Engineer: The surface this antibody Fv covers takes in a helix, nearby strands and adjoining loops of a NUDIX domain-containing protein from Cyanobacteriota.

The target sequence is: MSVEVALAMLQRDGRWLMQLRDEIPSIVAPGCWGLFGGHLDPGETPHQALRRELLEEIGWQPATLELVMVHHIPRRTAHVFQAPLSVPLDQLQLLEGQAMALVSAEELLTGSIWSTHLRSERPLADGLLEVMQQLLSPVAKPS

The starting heavy chain (HC) and light chain (LC) are: VH: QVQLVQSGAEVKKPGASVKVSCKAFGYTFIFYYIHWVRQAPGQGLEWVGWISIDLGKTNYAQKFQGRVTMTRDTSISTAYMELSRLRSDDTAVYYCARESNTTGALDIWGQGTMVTVSS VL: DIQMTQSPSSVSASVGDRVTIACRASESILKFLNWYQQRPGKAPQLLIYAASQLESGVPSRFSGSGSGTDFTLTINSLQPEDFATYYCQQDLRSPWTFGGGTKLEIK

Predicted starting complex, target first:
């Protein structure tokens, strides 16, 4: 059975909003950079799930979301949506995770992002670099 | 143009089954969920369920559980709803509707299929 | 299940009037509220999503407001093509549920 997640690529001025996940050993990818979003609750569609997750995690949601990728890997399907981040970061409420940052495509594609909060480099969550390469690479996508 | 085109009206006897088709045009079928909504004569709208076209996963309203089956054929961009053990109170117009990837609402509706159940 | 209650069930109005239709959810649905218009003999059509956002191509005389449990659809300067039945619908969680409808009639 495939686990489903919905993820948000929120863009502002050529950069994308990333979440530095908490250092809790029991969560997925503790202390790594990820996208805001999460698992679908029973009976949710990906769009409903993402709207709920954004409200829960940052207290804000965009007016619309555009589905840009459905990423299938064994036992997991990720529905990746894109939207403009139409408010400054200081108007968001970080309700989950230790930090958030706007990150350029170039830094994302290295697979590791500097955290001013931790004063260290932290990797992208496992599997996320492949998604970013497909969506943000300047070369033609394989698909 | 984006549209959903449904199969024609059906007349059935109690105890029979009906299978309604919904063919999609003008968009990438596998990226969207299809919902089914029915409307008895003179009545309001009632949600029957949805199907994930990509995964084939379904979610049904409890009152239809065990009697409804939603399927799809991605090679011909067509969704199906089958309702079994029909009874007279299943007489309704059955609509398919697409869930928008940008709004989450039902943005494109088929023209409806009248299903009449009578002895 | 989340129950949606619409009022009034019908309203008579003249071209040019302002009409307000209410929708109440049995529990908070935040802004997960859509409005549909159904003309006689036709399929429903999306008017408003996320409580207040107009669907593309919908005339600006339609507006929606509210959050939580109480929502309103307003039609300013009613036109002949607006005589139809209007449904609210929540999409916060399964099962998706509709209000009972509000029939807008001429005079």
């Amino acid at each position: 059975m495939s686990v489903e997640v919905a993820l948000a690529m929120l863009q502002r001025d050529g950069r994308w909003l990333m979440q530095l996940r908490d250092e809790i050993p029991s969560i997925v990818a503790p202390g790594c950079w990820g996208l805001f979003g999460g698992h679908l609750d029973p009976g949710e569609t990906p769009h409903q799930a993402l709207r709920r997750e954004l409200l829960e995690e940052i207290g804000w949601q965009p007016a619309t979301l555009e589905l840009v990728m459905v990423h299938h890997i064994p036992r997991r399907t990720a529905h990746v949506f894109q939207a403009p981040l139409s408010v400054p970061l200081d108007q968001l409420q970080l309700l989950e995770g230790q930090a958030m940052a706007l990150v350029s495509a170039e830094e994302l594609l290295t697979g590791s992002i500097w955290s001013t909060h931790l004063r260290s480099e932290r990797p992208l969550a496992d599997g996320l670099l492949e998604v970013m390469q497909q969506l943000l690479s300047p070369v033609a996508k394989p698909s | 143009q984006v549209q959903l085109v449904q199969s024609g009206a059906e007349v059935k006897k109690p105890g029979a089954s009906v299978k309604v088709s919904c063919k999609a045009f003008g968009y990438t079928f596998i990226f969207y969920y299809i919902h089914w909504v029915r409307q008895a004569p003179g009545q309001g709208l009632e949600w029957v369920g949805w199907i994930s076209i990509d995964l084939g996963k379904t979610n049904y309203a409890q009152k239809f559980q065990g009697r409804v089956t939603m399927t799809r054929d991605t090679s011909i961009s067509t969704a199906y709803m089958e309702l079994s053990r029909l009874r007279s109170d299943d007489t309704a117009v059955y609509y398919c509707a697409r869930e928008s990837n940008t709004t989450g609402a039902l943005d494109i509706w088929g023209q409806g299929t009248m299903v009449t159940v009578s002895s | 299940d989340i129950q949606m209650t619409q009022s009034p069930s019908s309203v008579s109005a003249s071209v040019g009037d302002r009409v307000t239709i209410a929708c109440r959810a049995s529990e908070s649905i935040l802004k997960f509220l859509n409005w549909y218009q159904q003309r006689p003999g036709k399929a429903p059509q999306l008017l408003i999503y996320a409580a207040s956002q107009l669907e593309s191509g919908v005339p600006s005389r339609f507006s929606g407001s509210g959050s939580g449990t109480d929502f309103t659809l307003t039609i300013n300067s009613l036109q002949p093509e607006d005589f139809a039945t209007y449904y609210c619908q929540q999409d916060l969680r399964s099962p998706w549920t509709f209000g009972g409808g509000t029939k807008l009639e001429i005079k």

Numbering runs sequentially along each chain, without an antibody scheme. How should I read the comparisons?

Analyst: The structures and outcomes are all predictions, with no affinity measurement behind them. Each candidate is made from the best design so far, the incumbent, and compared with it. Antibody residues are marked HC or LC, and the others belong to the target.

Engineer: What happens with phenylalanine in place of HC Asn101, in CDR-H3?

Analyst: It is predicted to be strongly deleterious. The asparagine rests against target Leu67, whereas the mutant cannot be placed reliably on the target. Phenylalanine might seem a natural partner for leucine, but this spot may lack room for a ring.

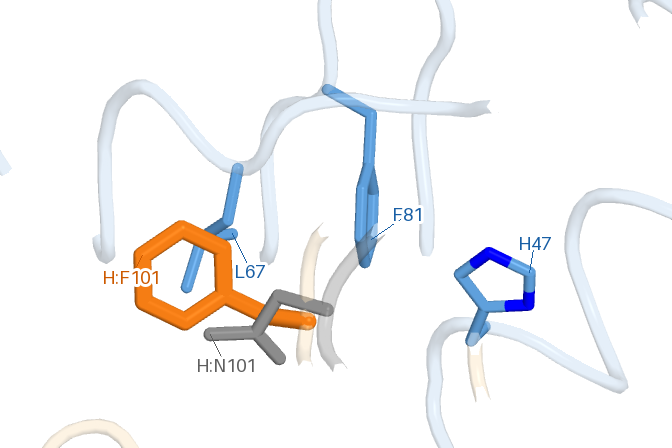
Phenylalanine (orange) in place of HC Asn101 (gray), with target His47, Leu67 and Phe81 in blue. Each close-up shows one of several predicted models, with close polar atoms joined by dashes; the text counts only contacts that most of the models share.

Engineer: In the same loop, what about glutamine in place of HC Thr103 with serine in place of HC Gly104?

Analyst: The pair is predicted to be strongly deleterious. The threonine only grazes target His47, Arg51 and Thr64, and the glycine grazes His47. With both enlarged, no dependable complex emerges. Crowding or a changed loop shape could be responsible, though neither mutation can be singled out.

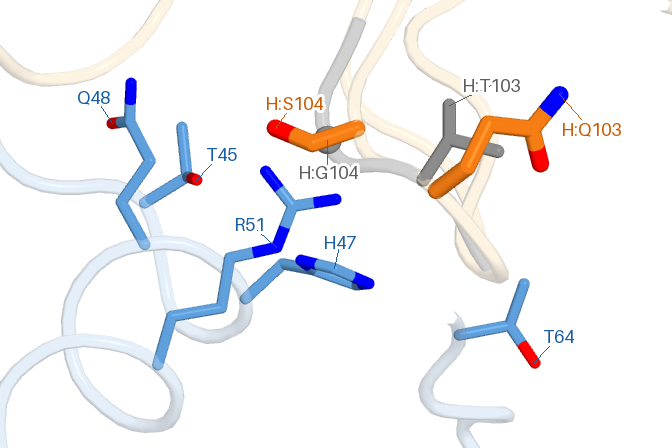
Glutamine in place of HC Thr103 and serine in place of HC Gly104, with target His47, Arg51 and Thr64.

Engineer: And isoleucine in place of HC Thr102, also in CDR-H3?

Analyst: That is predicted to be beneficial, and it becomes the incumbent. The backbone keeps its hydrogen bonds to target His47 and the Leu65 backbone, while packing shifts from Leu65 to Thr64 and Glu66. Elsewhere, HC Asn101 gains a backbone-to-backbone hydrogen bond with Leu67, and the LC Asp91 backbone gains one to Arg51. Isoleucine branches like threonine but offers more nonpolar surface, which probably seats the loop better.

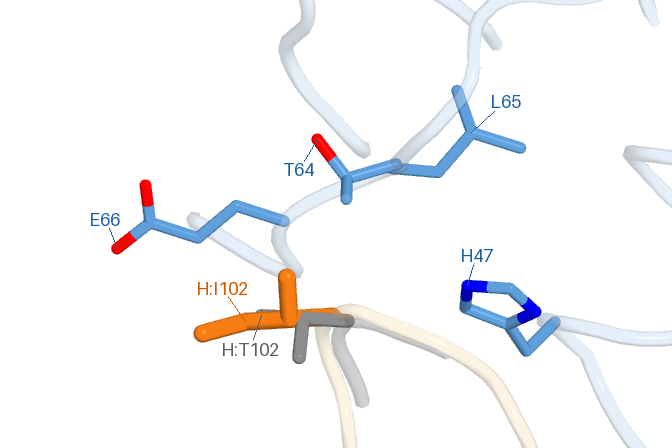
Isoleucine in place of HC Thr102, with target His47, Thr64, Leu65 and Glu66.

Engineer: How does alanine fare in place of the neighbouring HC Thr103?

Analyst: It is predicted to be strongly deleterious. Threonine's faint contacts with target His47, Arg51 and Thr64 hardly explain why the alanine candidate has no trustworthy placement. Perhaps the threonine helps hold the loop's shape.

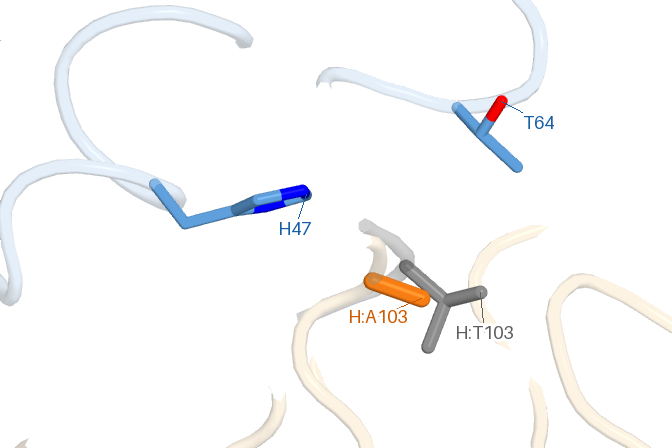
Alanine in place of HC Thr103, with target His47 and Thr64.

Engineer: What about methionine in place of LC Tyr49, in the framework?

Analyst: This mutation is predicted to be strongly deleterious. Tyrosine lies against target Thr64, and with methionine the arrangement of the complex becomes uncertain. A flexible chain may be a poor substitute for that flat, rigid support.

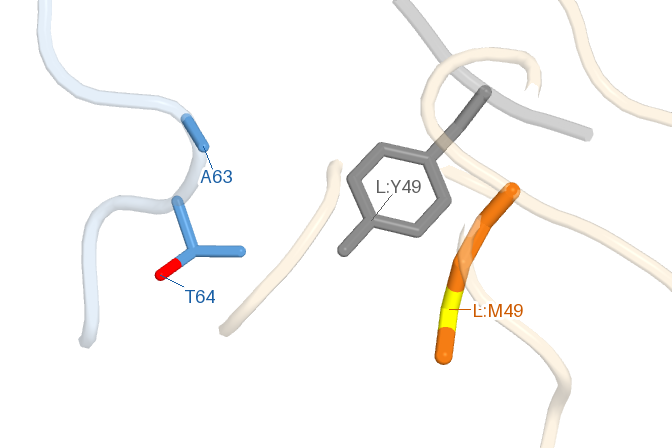
Methionine in place of LC Tyr49, with target Ala63 and Thr64.

Engineer: Suppose we have leucine in place of HC Phe31 in CDR-H1, and asparagine in place of LC Gln53 in CDR-L2?

Analyst: Together they are predicted to be beneficial, and both join the incumbent. The phenylalanine brushes target Leu67, and the leucine brushes Leu67 and Val70. LC position 53 makes no lasting target contact in either form. These contacts do not explain the gain or show which mutation supplies it.

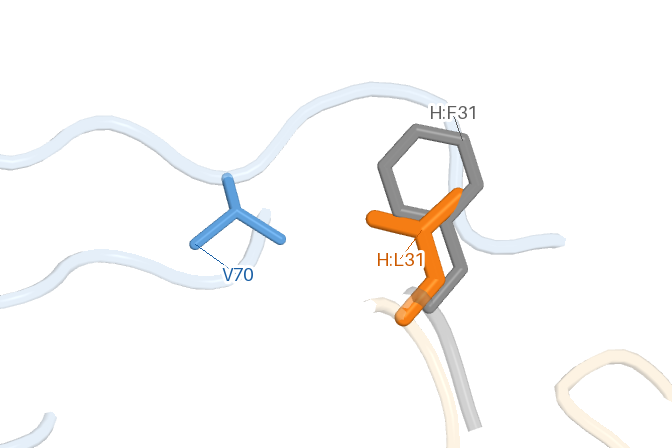
Leucine in place of HC Phe31, with target Val70.

Engineer: What of serine in place of HC Asn59 in CDR-H2, with leucine in place of LC Asp91 in CDR-L3?

Analyst: That candidate is predicted to be deleterious. The asparagine's packing against target Gly43 fades to a light touch with serine. The aspartate has a salt bridge to Arg51 and backbone hydrogen bonds to Gln48 and Arg51, whereas leucine merely skims Gln48. Losing the charge pair is a plausible cost, but either mutation could contribute.

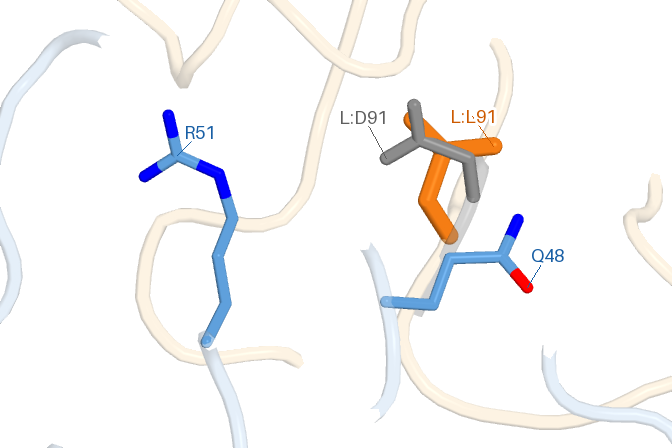
Leucine in place of LC Asp91, with target Gln48 and Arg51.

Engineer: And methionine in place of HC Trp50, in CDR-H2?

Analyst: It is predicted to be deleterious. Tryptophan covers target Gly43 and Thr45 and donates a hydrogen bond to the Gly43 backbone. Methionine keeps only the Thr45 contact, and LC Asp91 loses its backbone bond to Arg51. A broad ring probably suits the exposed backbone at a glycine better.

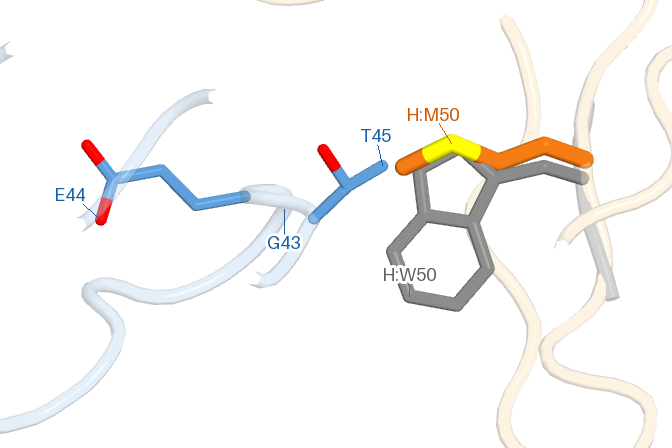
Methionine in place of HC Trp50, with target Gly43, Glu44 and Thr45.

Engineer: How about tyrosine in place of LC Phe32 in CDR-L1, with arginine in place of LC Asp91?

Analyst: The combination is predicted to be strongly deleterious. In the incumbent, the phenylalanine sits against target Arg51, Leu55 and Gln61, and the aspartate pairs with Arg51. The candidate yields no reliable structure of the complex. Repulsion between arginines is a reasonable suspicion, although the tyrosine's share is unknown.

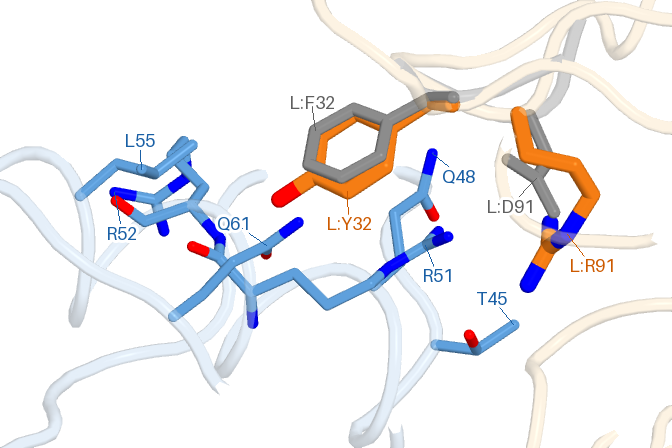
Tyrosine in place of LC Phe32 and arginine in place of LC Asp91, overlaid on the incumbent's pose, with target Gln48, Arg51, Leu55 and Gln61.

Engineer: What about alanine in place of HC Tyr33 in CDR-H1, with aspartate in place of LC Phe32?

Analyst: These are predicted to be strongly deleterious together. They remove the HC ring that meets target Thr45 and Pro46 and the LC ring that meets Arg51, Leu55 and Gln61, and no convincing placement remains. Any attraction between aspartate and Arg51 apparently fails to repay the lost packing.

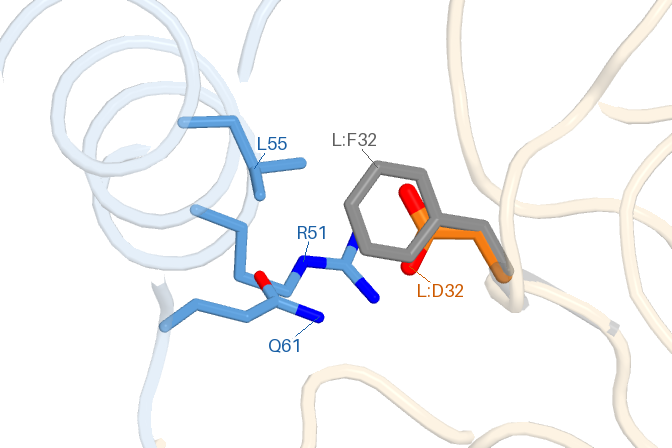
Aspartate in place of LC Phe32, overlaid on the incumbent's pose, with target Arg51, Leu55 and Gln61.

Engineer: And tryptophan in place of HC Ile102, with lysine in place of LC Leu92 in CDR-L3?

Analyst: This candidate is predicted to be strongly deleterious. Tryptophan keeps the backbone bonds to target His47 and Leu65 and the Glu66 contact, but loses Thr64. Lysine preserves leucine's backbone bond to Gln48. The backbone bonds from HC Asn101 to Leu67 and LC Asp91 to Arg51 disappear. The bulky ring may unseat the loop, though the added charge could also matter.

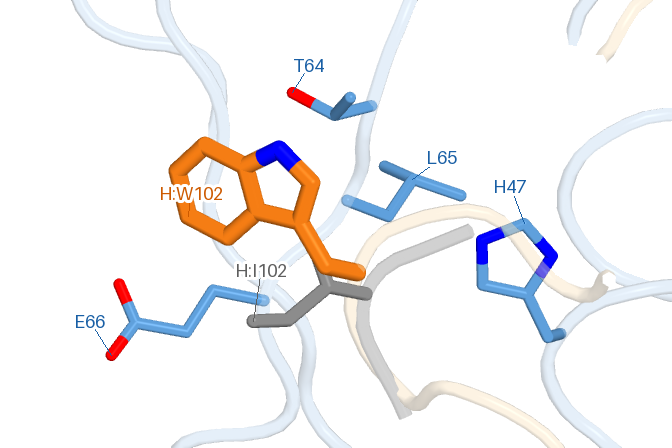
Tryptophan in place of HC Ile102, with target His47, Thr64, Leu65 and Glu66.

Engineer: What does tryptophan do in place of LC Phe32?

Analyst: It is predicted to be beneficial and is carried into the incumbent. The larger ring stays against target Arg51 and Gln61, trades Leu55 for Ala63, and hydrogen-bonds to Gln61. New hydrogen bonds also link LC Lys31 to the Gln61 backbone and the HC Thr103 backbone to Arg51, while HC Trp50 loses its bond to Gly43. Aromatic surface combined with a hydrogen-bond donor seems to suit this partly polar patch.

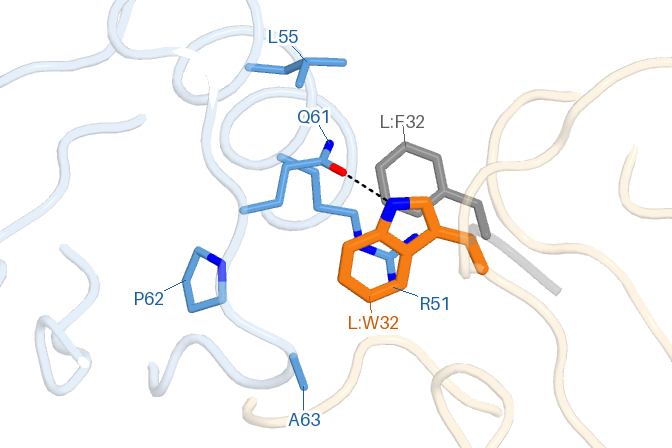
Tryptophan in place of LC Phe32, with target Arg51, Leu55, Gln61 and Ala63.

Engineer: How does glutamine fare in place of LC Asp91?

Analyst: The mutation is predicted to be deleterious. Glutamine retains the backbone bond to target Gln48 and leans on Arg51, but both the salt bridge and the backbone bond to Arg51 go. LC Ser94 gains a hydrogen bond to the Gly43 backbone, while LC Trp96 loses its packing against Thr45. This suggests that polarity alone cannot replace the negative charge.

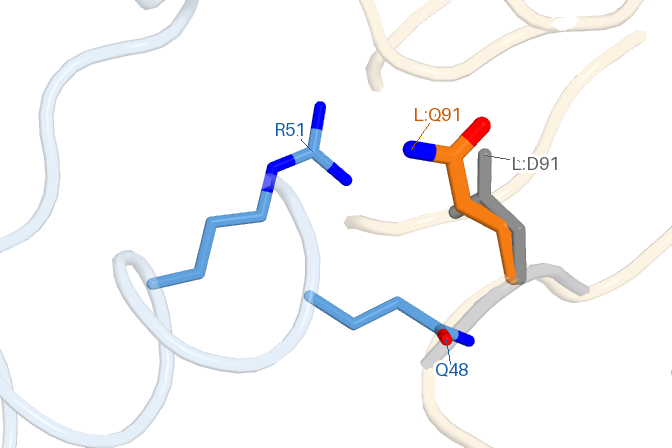
Glutamine in place of LC Asp91, with target Gln48 and Arg51.

Engineer: And glutamine in place of HC Glu99, in CDR-H3?

Analyst: That is predicted to be neutral, so the incumbent keeps glutamate. Either residue touches and hydrogen-bonds to target Thr45, although LC Trp96 loses its Thr45 contact in the candidate. Because threonine is uncharged, an amide can presumably serve about as well as an acid.

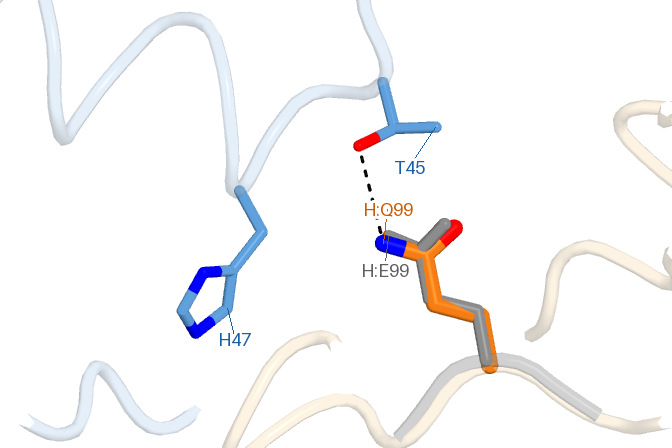
Glutamine in place of HC Glu99, with target Thr45 and His47.

Engineer: What about asparagine in place of HC Tyr33?

Analyst: Asparagine is predicted to be deleterious. It scarcely reaches target Thr45 and Pro46, where the tyrosine rests. HC Glu99 also loses its hydrogen bond to Thr45, and HC Asn59 takes over the Gly43 contact from HC Trp50. The ring may help position its neighbours as well as fill space.

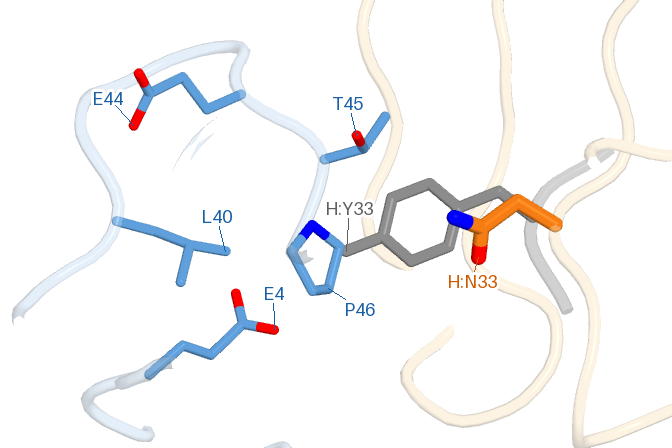
Asparagine in place of HC Tyr33, with target Glu44, Thr45 and Pro46.

Engineer: What happens with leucine in place of HC Tyr33, plus aspartate in place of LC Leu30 in CDR-L1?

Analyst: The pair is predicted to be deleterious. The HC leucine holds on to target Thr45 but loses Pro46, while LC position 30 only grazes Leu55 and Gln61 before and after. Aromatic rings often stack well on proline, so that loss may matter, but the aspartate's effect cannot be separated out.

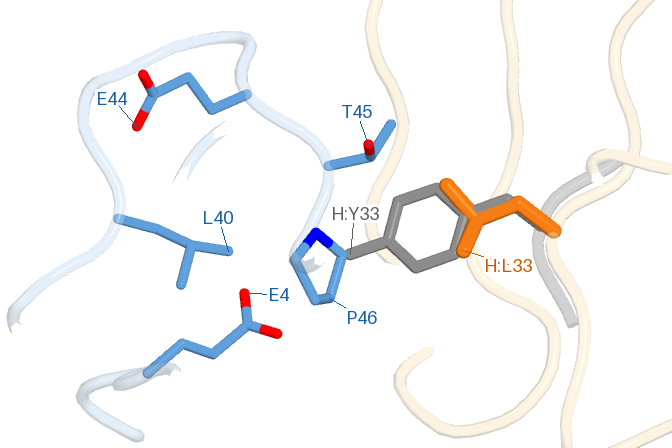
Leucine in place of HC Tyr33, with target Glu44, Thr45 and Pro46.

Engineer: And tyrosine in place of HC Glu99?

Analyst: It is predicted to be deleterious. Tyrosine maintains the hydrogen bond and packing with target Thr45 and even adds contact with His47, so the contacts do not account for the decline. Its bulk may be hard to accommodate.

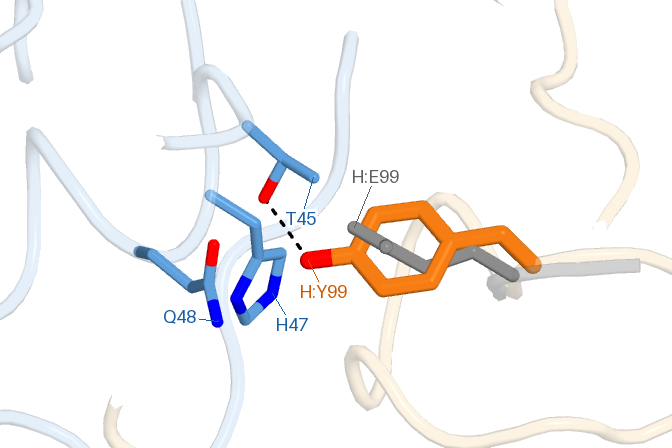
Tyrosine in place of HC Glu99, with target Thr45, His47 and Gln48.

Engineer: Which design comes out best overall?

Analyst: The one with leucine in place of HC Phe31, isoleucine in place of HC Thr102, tryptophan in place of LC Phe32 and asparagine in place of LC Gln53. Relative to the start, the set is predicted to be strongly beneficial, and its interface is modelled with confidence.

Its sequences are: VH: QVQLVQSGAEVKKPGASVKVSCKAFGYTFILYYIHWVRQAPGQGLEWVGWISIDLGKTNYAQKFQGRVTMTRDTSISTAYMELSRLRSDDTAVYYCARESNITGALDIWGQGTMVTVSS VL: DIQMTQSPSSVSASVGDRVTIACRASESILKWLNWYQQRPGKAPQLLIYAASNLESGVPSRFSGSGSGTDFTLTINSLQPEDFATYYCQQDLRSPWTFGGGTKLEIK

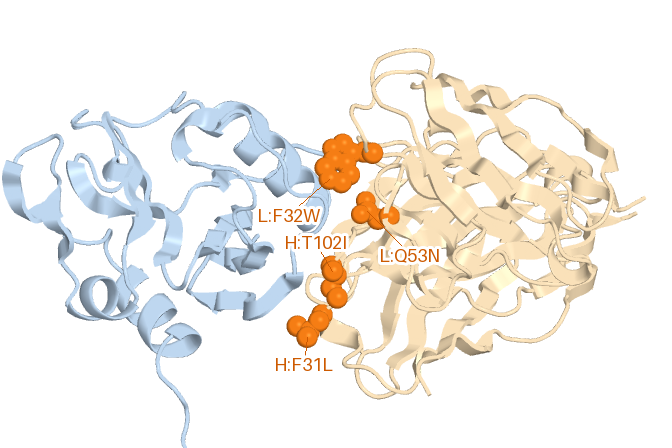
The whole final complex, with the target pale blue, the antibody pale orange and side chains that differ from the start as orange spheres.

Engineer: So what does this target want from a binder?

Analyst: The predictions favor a CDR-H3 whose backbone pairs with target Leu65 and Leu67, with asparagine at HC 101, a medium-sized branched hydrophobe at HC 102 and threonine at HC 103. Around target Arg51, they favor an acid at LC 91 and tryptophan at LC 32, which also reaches Gln61.

They also favor aromatic rings at HC 33 and HC 50 over the stretch from target Gly43 to Pro46, and at LC 49 against Thr64. HC 99 can meet Thr45 with either glutamate or glutamine. HC Asp54 bonding to His72, HC Leu55 and HC Lys57 meeting Glu4, and LC Trp96 covering Thr45 and Gln48 also belong to the modelled interface, although no candidate varies them.

The changes to avoid, on these predictions, are large rings in this part of CDR-H3, nonaromatic replacements for the packing rings, and loss of the negative charge facing Arg51. Light contact is also no guarantee that a residue, such as HC Thr103, is free to change.